A nanobody against Giardia U2 small nuclear ribonucleoprotein B

The surface this nanobody covers on U2 small nuclear ribonucleoprotein B from Giardia intestinalis spans a beta sheet face, its neighboring loops and parts of nearby helices, mixing hydrophobic and charged side chains. None of these binders has been made or tested, and all structures and binding effects are computed predictions.

Target sequence: MNMLERNGTILFSEIDDRLTSQQIREALFVACSSFGPVLRVSSNRKALRGKAFVVFLCFPDAVACAARLHGTSFLSASLNAQIV

Starting nanobody: QVQLVESGGGLVQAGGSLRLSCTASGRPFGSYAFAWFRQAPGKERDRVSAIIWIGDTPWYHDSVKGRFTISRDNAKNTVYLQMNSLKPEDTAVYYCAAARDYDFYSAEGLLYWGQGTQVTVSS

Predicted structure:
């Protein structure tokens, strides 16, 4: 099976808990879309816990996005991004 | 389950245009994101364009930006790919694919696929 034929999901954590869920979703959608088609950006009602999920249409795009954004100051003092 | 049927492929000269259609049947059309993939002879299937159900935001592979346009018509349960300024390297079998909306924060899902439609661009 071609890995482009599977979805891929990133868990972002360590997100600045002063940001609203809408701010997080909008920023992640824009930033992540440069890597490939984004199907969903989910932030929890508990946004103060600093997490969000991004689902990509294609698994390799999720891997590339997580690798690029992990450890950066994007939405965070040090953003954590991991494939789940 | 969703069933996808592509149409609109054919033979066209370089510089020409084709419009592909993908008609979905089965479960609700609005709960799916749609994408076009293509597979050229001797190559792996690769993504061309996608449109998600939320906001109808399109995505395009760099090789087709400015030449291809994806759209959807919810009333007809159909997704379109308008292909302009076609080049011989666009020759491929084009597949429509659908991704179902996830149940909350669900795990990776499989795509639903059509059978493909051949596009051949002659020089």
């Amino acid at each position: 099976m071609n890995m482009l034929e599977r979805n891929g999901t990133i868990l972002f954590s360590e997100i600045d808990d002063r940001l609203t869920s809408q701010q997080i979703r909008e920023a992640l959608f824009v930033a992540c879309s440069s890597f490939g088609p984004v199907l969903r950006v989910s932030s929890n009602r508990k946004a103060l816990r600093g997490k969000a999920f991004v689902v990509f249409l294609c698994f390799p795009d999720a891997v590339a996005c997580a690798a690029r954004l992990h450890g950066t100051s994007f939405l965070s003092a040090s953003l954590n991004a991991q494939i789940v | 389950q969703v069933q996808l049927v592509e149409s609109g492929g054919g033979l066209v000269q370089a510089g020409g245009s084709l419009r592909l259609s993908c008609t979905a049947s089965g479960r609700p059309f609005g709960s799916y994101a749609f994408a076009w993939f293509r597979q050229a002879p001797g190559k792996e299937r690769d993504r061309v364009s996608a449109i998600i159900w939320i906001g109808d935001t399109p995505w395009y592979h760099d090789s087709v930006k400015g030449r291809f346009t994806i759209s959807r018509d919810n009333a007809k349960n159909t997704v379109y790919l308008q292909m302009n300024s076609l080049k011989p390297e666009d020759t491929a079998v084009y597949y429509c694919a659908a991704a179902r909306d996830y149940d909350f924060y669900s795990a990776e899902g499989l795509l639903y696929w059509g059978q493909g439609t051949q596009v051949t661009v002659s020089s």

Residues are numbered sequentially along each chain, without an antibody numbering scheme. Each trial alters the working design, meaning the best binder so far.

Trial 1 is T57V/Y105S/L110Y. In the binder's CDR2, T57 rests on target F29; in CDR3, Y105 rests on target F53 and L110 has no stable contact. Relative to the starting design, the predicted interaction is much weaker. No reliable binding pose emerges, and the variant is dropped. Losing the aromatic contact with F53 may matter, but the substitutions cannot be separated.

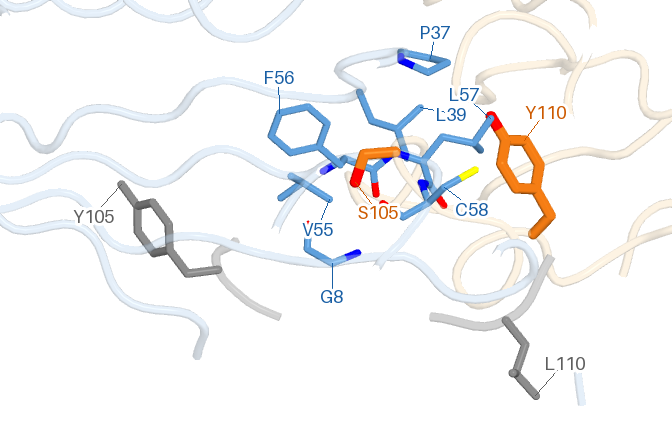
Y105S/L110Y overlaid on the earlier pose near target L39, V55 and L57, with old side chains gray, new ones orange and target residues blue. These views use one predicted model apiece and draw its polar contacts as dashes; only those that persist from model to model count as bonds in the text.

Trial 2, T57N/S106F, changes the threonine against target F29 and a CDR3 serine with no lasting contact. Predicted affinity improves, and this becomes the working design. N57 still lies against F29, while F106 only grazes target T9 and V55. Elsewhere, the backbone of binder D103 gains a hydrogen bond to target R40, and binder Y105 and A107 reach target L48 and N7, respectively. The benefit may come from CDR3 settling differently.

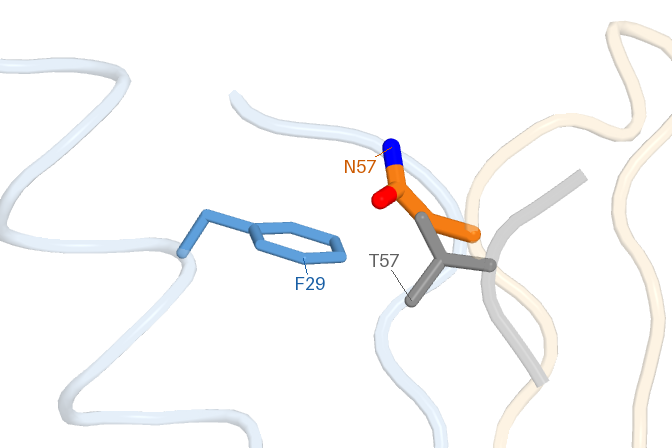
T57N beside target F29.

Trial 3 is A33E/A107F/G109Y. A33, in CDR1, brushes target L39; in CDR3, A107 lies against target N7 and G109 skims target E5, R6 and N7. Predicted binding is far better, and all three substitutions are kept. E33 packs against L39, and F107 against target T9 and F53. Y109 covers L39 and target V55 and hydrogen-bonds to N7 through its backbone. Binder D46 gains contact with target L4, although the D103 hydrogen bond and the Y105 contacts disappear. The new rings plausibly bury hydrophobic sheet surface that alanine and glycine could not reach.

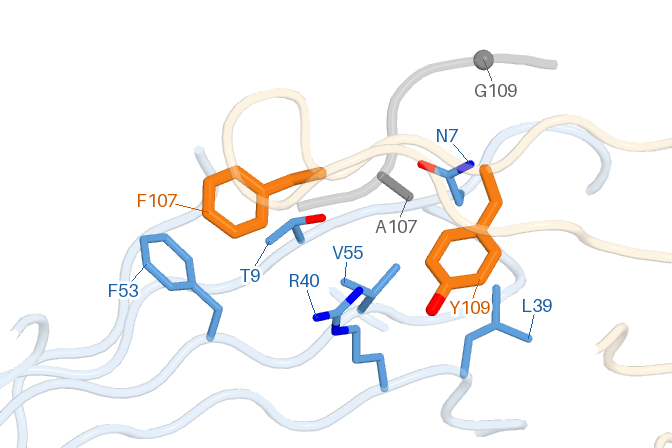
A107F/G109Y with target N7, T9, L39, F53 and V55.

Trial 4, W59V, replaces a CDR2 tryptophan lying across target G36 and P37. The model suggests the binder now binds far more loosely, so W59 stays. The variant has no dependable pose. Glycine and proline offer a shallow surface suited to a broad ring, and valine is probably too small to cover it.

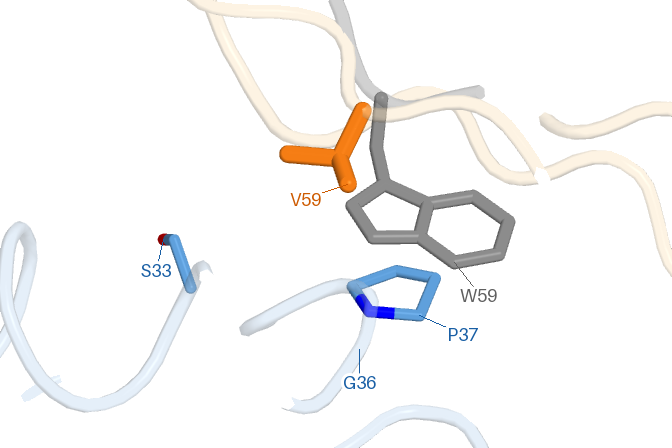
W59V overlaid on the earlier pose near target G36 and P37.

Trial 5 is D101S/F107Y/Y109S, all in CDR3. D101 forms a salt bridge with target R40, F107 contacts target T9 and F53, and Y109 covers target L39 and V55. The predicted interaction is much weaker than the working design's, and the changes are discarded. S101 hardly reaches R40, and S109 keeps only a backbone hydrogen bond to target N7. Y107 moves onto L39, R40 and V55 and hydrogen-bonds to R40, while framework contacts with target N2 and L4 vanish. One ring apparently cannot make up for these combined losses.

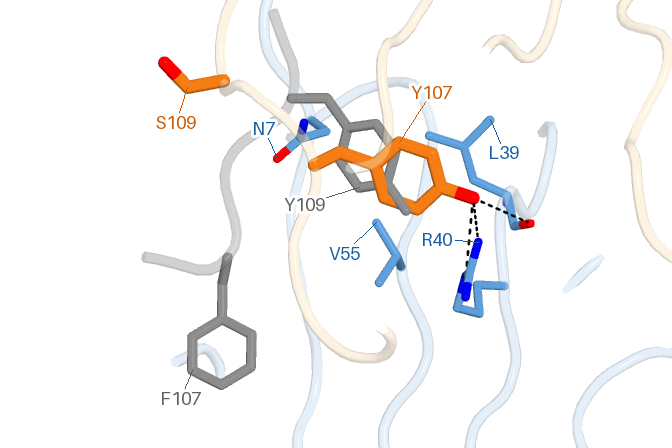
F107Y/Y109S near target N7, L39, R40 and V55, with the old binder overlaid on the new pose.

Trial 6, Y109G, removes just the tyrosine that covers target L39 and V55 and bonds to target N7. Computed affinity declines sharply, so Y109 remains. G109 only brushes N7, and binder F107 picks up contact with L39. This single change shows that the design depends on Y109, probably because its ring shields the hydrophobic patch and its backbone is less flexible than glycine's.

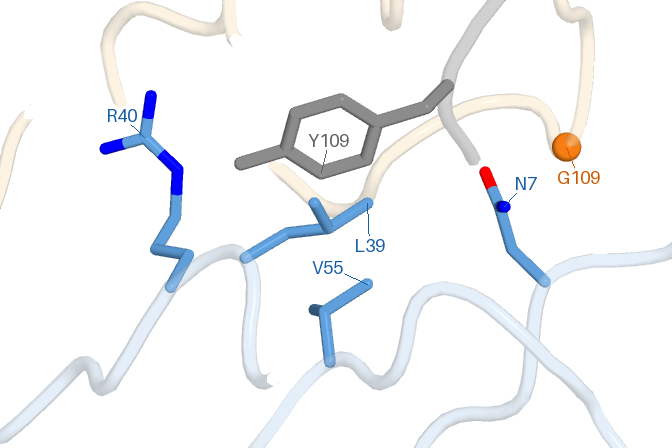
Y109G with target N7, L39, R40 and V55.

Trial 7 is F106Y/F107D/Y109G. F106 now has no consistent contact, while F107 and Y109 cover the target sheet from T9 and F53 to L39 and V55. Predicted binding is far worse, and the variant is set aside. No credible pose is found. Y109G is costly alone, and placing aspartate by target F53 may add a penalty for burying charge.

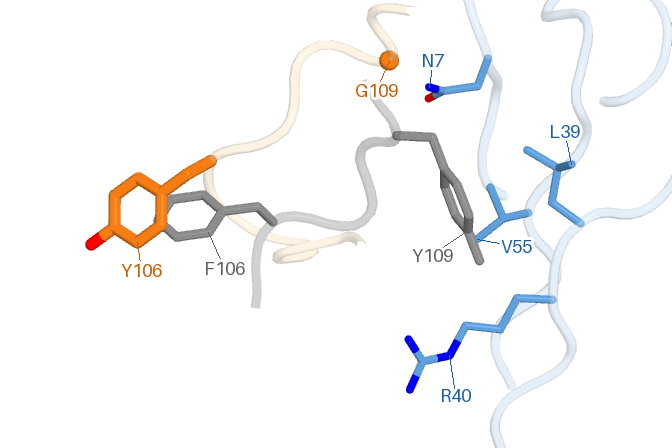
F106Y/Y109G overlaid on the earlier pose near target N7, L39 and V55.

Trial 8, A99W, enlarges a CDR3 alanine that touches target L39. The binder is predicted to bind tighter, and W99 joins the working design. The tryptophan spans target L39 and L57, likely filling hydrophobic space that alanine leaves open. Binder I54 gains contact with target F29 and R40, and binder F104 with target V55, while binder E33 and N57 lose their contacts with L39 and F29, respectively.

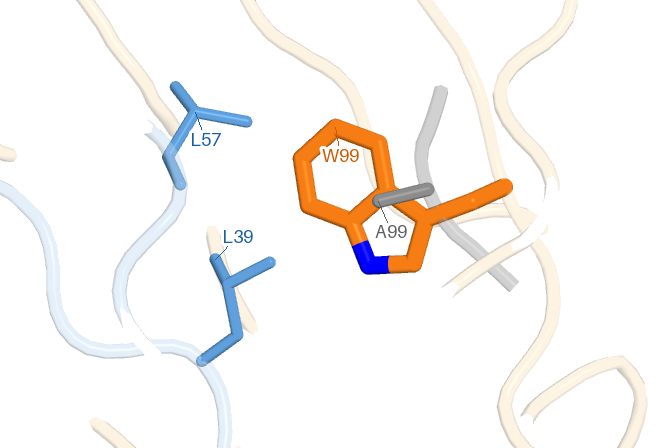
A99W with target L39 and L57.

Trial 9 is W99A/D101P/Y109A. W99 spans target L39 and L57, D101 pairs with target R40, and Y109 now also packs against and hydrogen-bonds to R40. The modelled interaction is much weaker, so the working design stands. No trustworthy pose remains, which fits the removal of both rings over L39 along with the salt bridge.

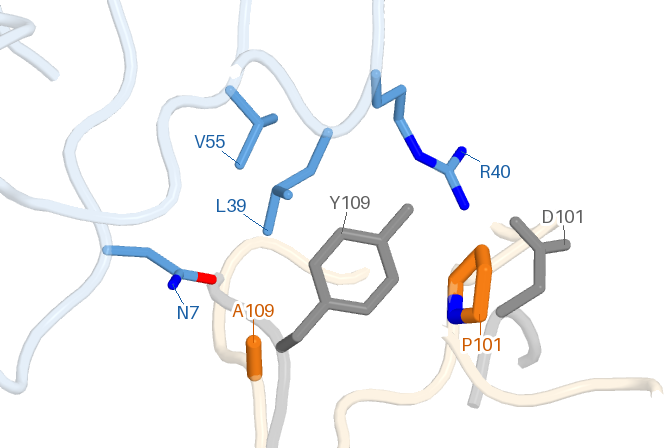
D101P/Y109A overlaid on the earlier pose near target L39, R40 and V55.

Trial 10, I52Q/I54R, changes two CDR2 isoleucines. I52 sits against target L39, and I54 against target F29, R40 and V41. Predicted affinity falls steeply, and neither substitution is kept. The binder has no reliable placement. Polar groups probably suit this largely hydrophobic patch poorly, and R54 might also repel R40.

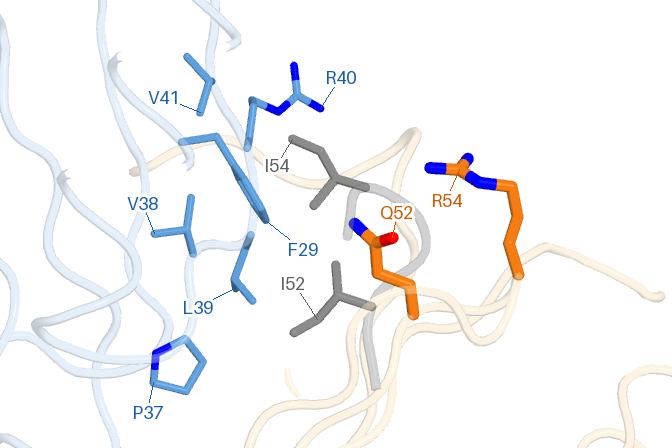
I52Q/I54R overlaid on the earlier pose near target F29, L39, R40 and V41.

Trial 11 is Y32T/I52Q/I54R, changing the same isoleucines and a CDR1 tyrosine with no stable target contact. Computed binding is far worse, and the variant is dropped. Again no dependable pose appears, and the CDR2 pair is enough to account for that.

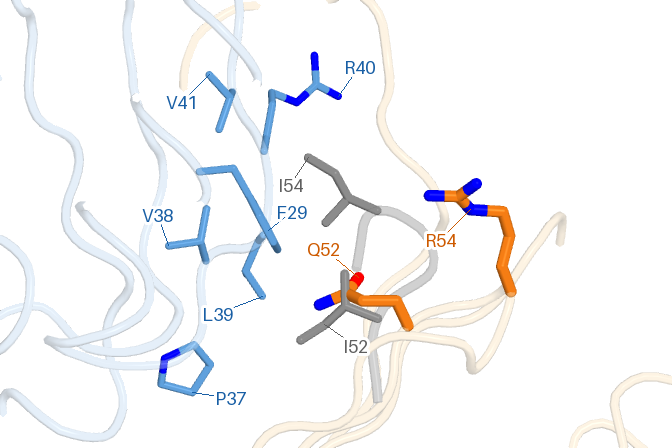
I52Q/I54R from trial 11 overlaid on the earlier pose near target F29, L39 and R40.

Trial 12 makes I52Q alone, at the contact with target L39. The binder is expected to bind far more loosely, so I52 stays. This one substitution leaves no credible pose, probably because a polar amide sits badly against leucine. The paired trials therefore cannot tell us whether I54R is harmful itself.

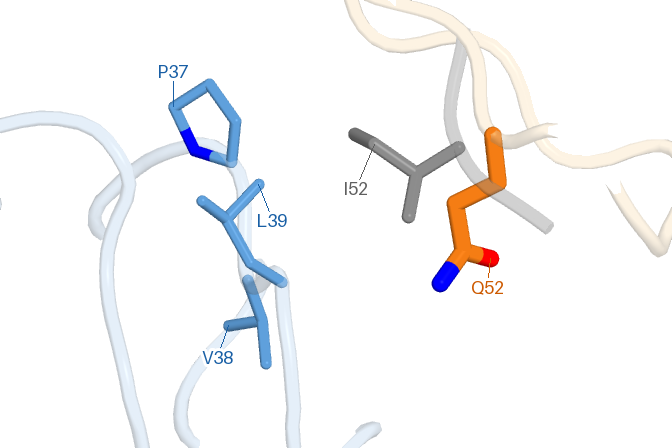
I52Q overlaid on the earlier pose near target P37, V38 and L39.

Trial 13 is I52Q/I54R/R100K. The isoleucines contact target L39 and the F29 patch, while R100, in CDR3, has no lasting partner. Against the working design, the predicted interaction is much weaker, and nothing is kept. No reliable pose forms, so any effect of the lysine is hidden.

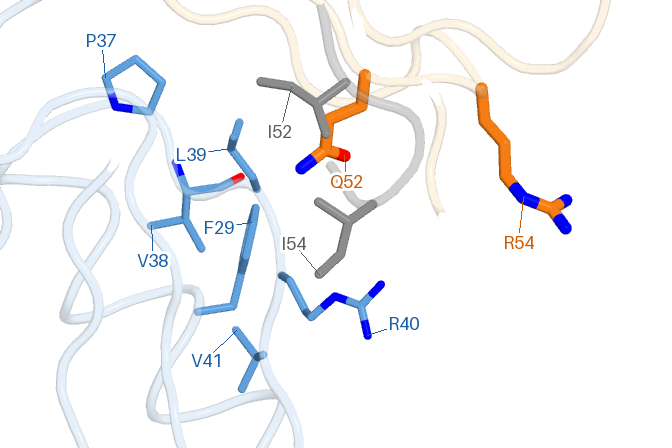
I52Q/I54R from trial 13 overlaid on the earlier pose near target F29, L39 and R40.

Trial 14, E108Q, neutralizes a CDR3 glutamate that forms a salt bridge with target R6 and lies against target N7. Predicted affinity holds about steady, and the working design retains E108. Q108 still contacts N7 and hydrogen-bonds to its backbone. That bond may offset the lost salt bridge, suggesting that charge is optional here.

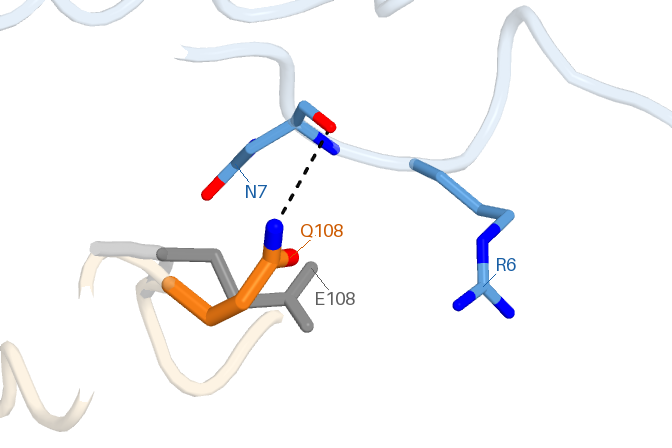
E108Q with target R6 and N7.

Trial 15 is S31E/I52Q/I54R. S31, in CDR1, has no consistent contact, and the isoleucines rest on the target around L39 and F29. Modelled binding is far worse, and the changes are discarded. The lack of a settled pose matches I52Q alone and says little about position 31.

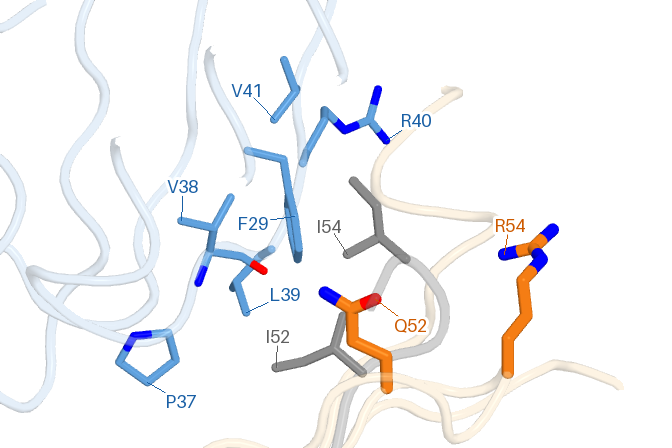
I52Q/I54R from trial 15 overlaid on the earlier pose near target F29, L39 and R40.

Trial 16, I52Q/I54R/F104Y, changes those isoleucines and the CDR3 phenylalanine lying against target R40, F53 and V55. The binder is predicted to bind far more loosely, and the variant is set aside. It has no trustworthy pose, but with I52Q present the added hydroxyl cannot be judged.

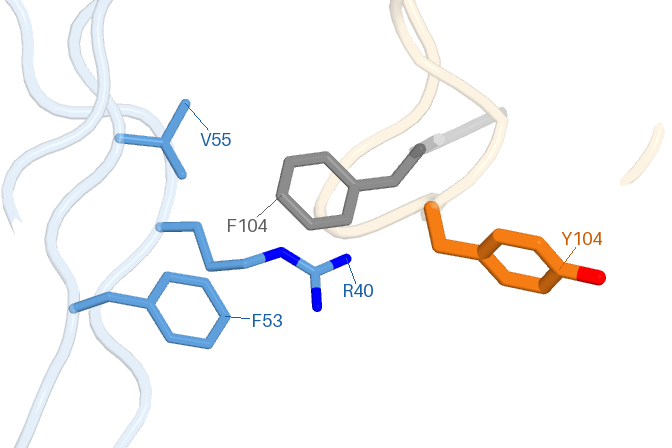
F104Y overlaid on the earlier pose near target R40, F53 and V55.

Trial 17 is E108D/L111T, in CDR3. E108 contacts target R6 and N7, while L111 lightly touches target E5, N7 and L57. The predicted interaction is much weaker, leaving the working design unchanged. D108 has no stable contact and T111 only grazes N7. The binder shifts, and its F37, R47 and A50 lose their packing against target C58, L4 and P37, respectively. Aspartate may be too short, or leucine may brace the loop; the trial cannot distinguish these.

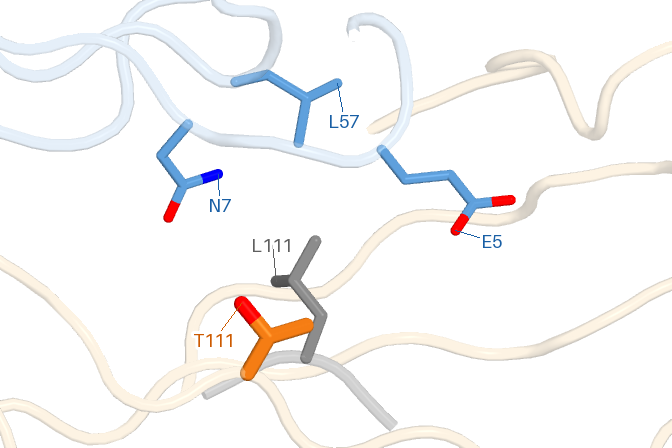
L111T with target E5, N7 and L57.

The best design overall comes from trial 8 and carries A33E/T57N/A99W/S106F/A107F/G109Y. Its modelled interface is confident, and it is predicted to bind far better than the starting nanobody.

Final nanobody: QVQLVESGGGLVQAGGSLRLSCTASGRPFGSYEFAWFRQAPGKERDRVSAIIWIGDNPWYHDSVKGRFTISRDNAKNTVYLQMNSLKPEDTAVYYCAAWRDYDFYFFEYLLYWGQGTQVTVSS

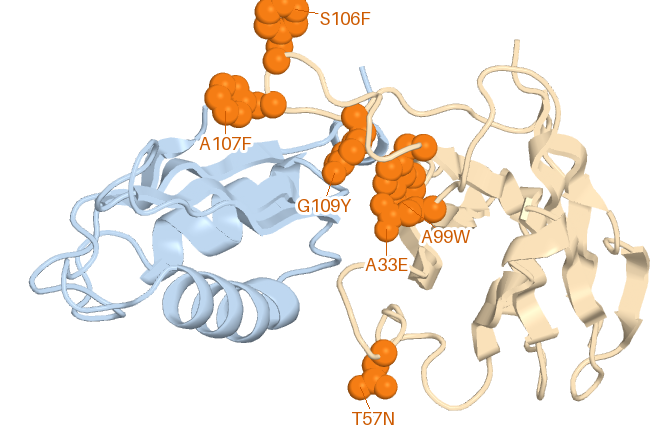
The final complex, with the target pale blue, the binder pale orange and side chains that differ from the start as orange spheres.

The predictions favor hydrophobic and aromatic cover over the target's sheet and adjoining loop. Single substitutions give the clearest support for binder I52 against target L39, W59 over G36 and P37, W99 across L39 and L57, and Y109 over L39, R40 and V55. Binder I54 near target F29, and F104 and F107 near target F53, extend this cover, though none is changed alone.

The favored design also pairs charges, with binder D101, R45 and R47 meeting target R40, E5 and D61, respectively; their separate contributions are unknown. Binder position 108 accepts glutamate or glutamine. The predictions argue against shrinking the rings at binder positions 59, 99 and 109, putting a polar side chain such as glutamine at 52, or shortening 108 and 111 together.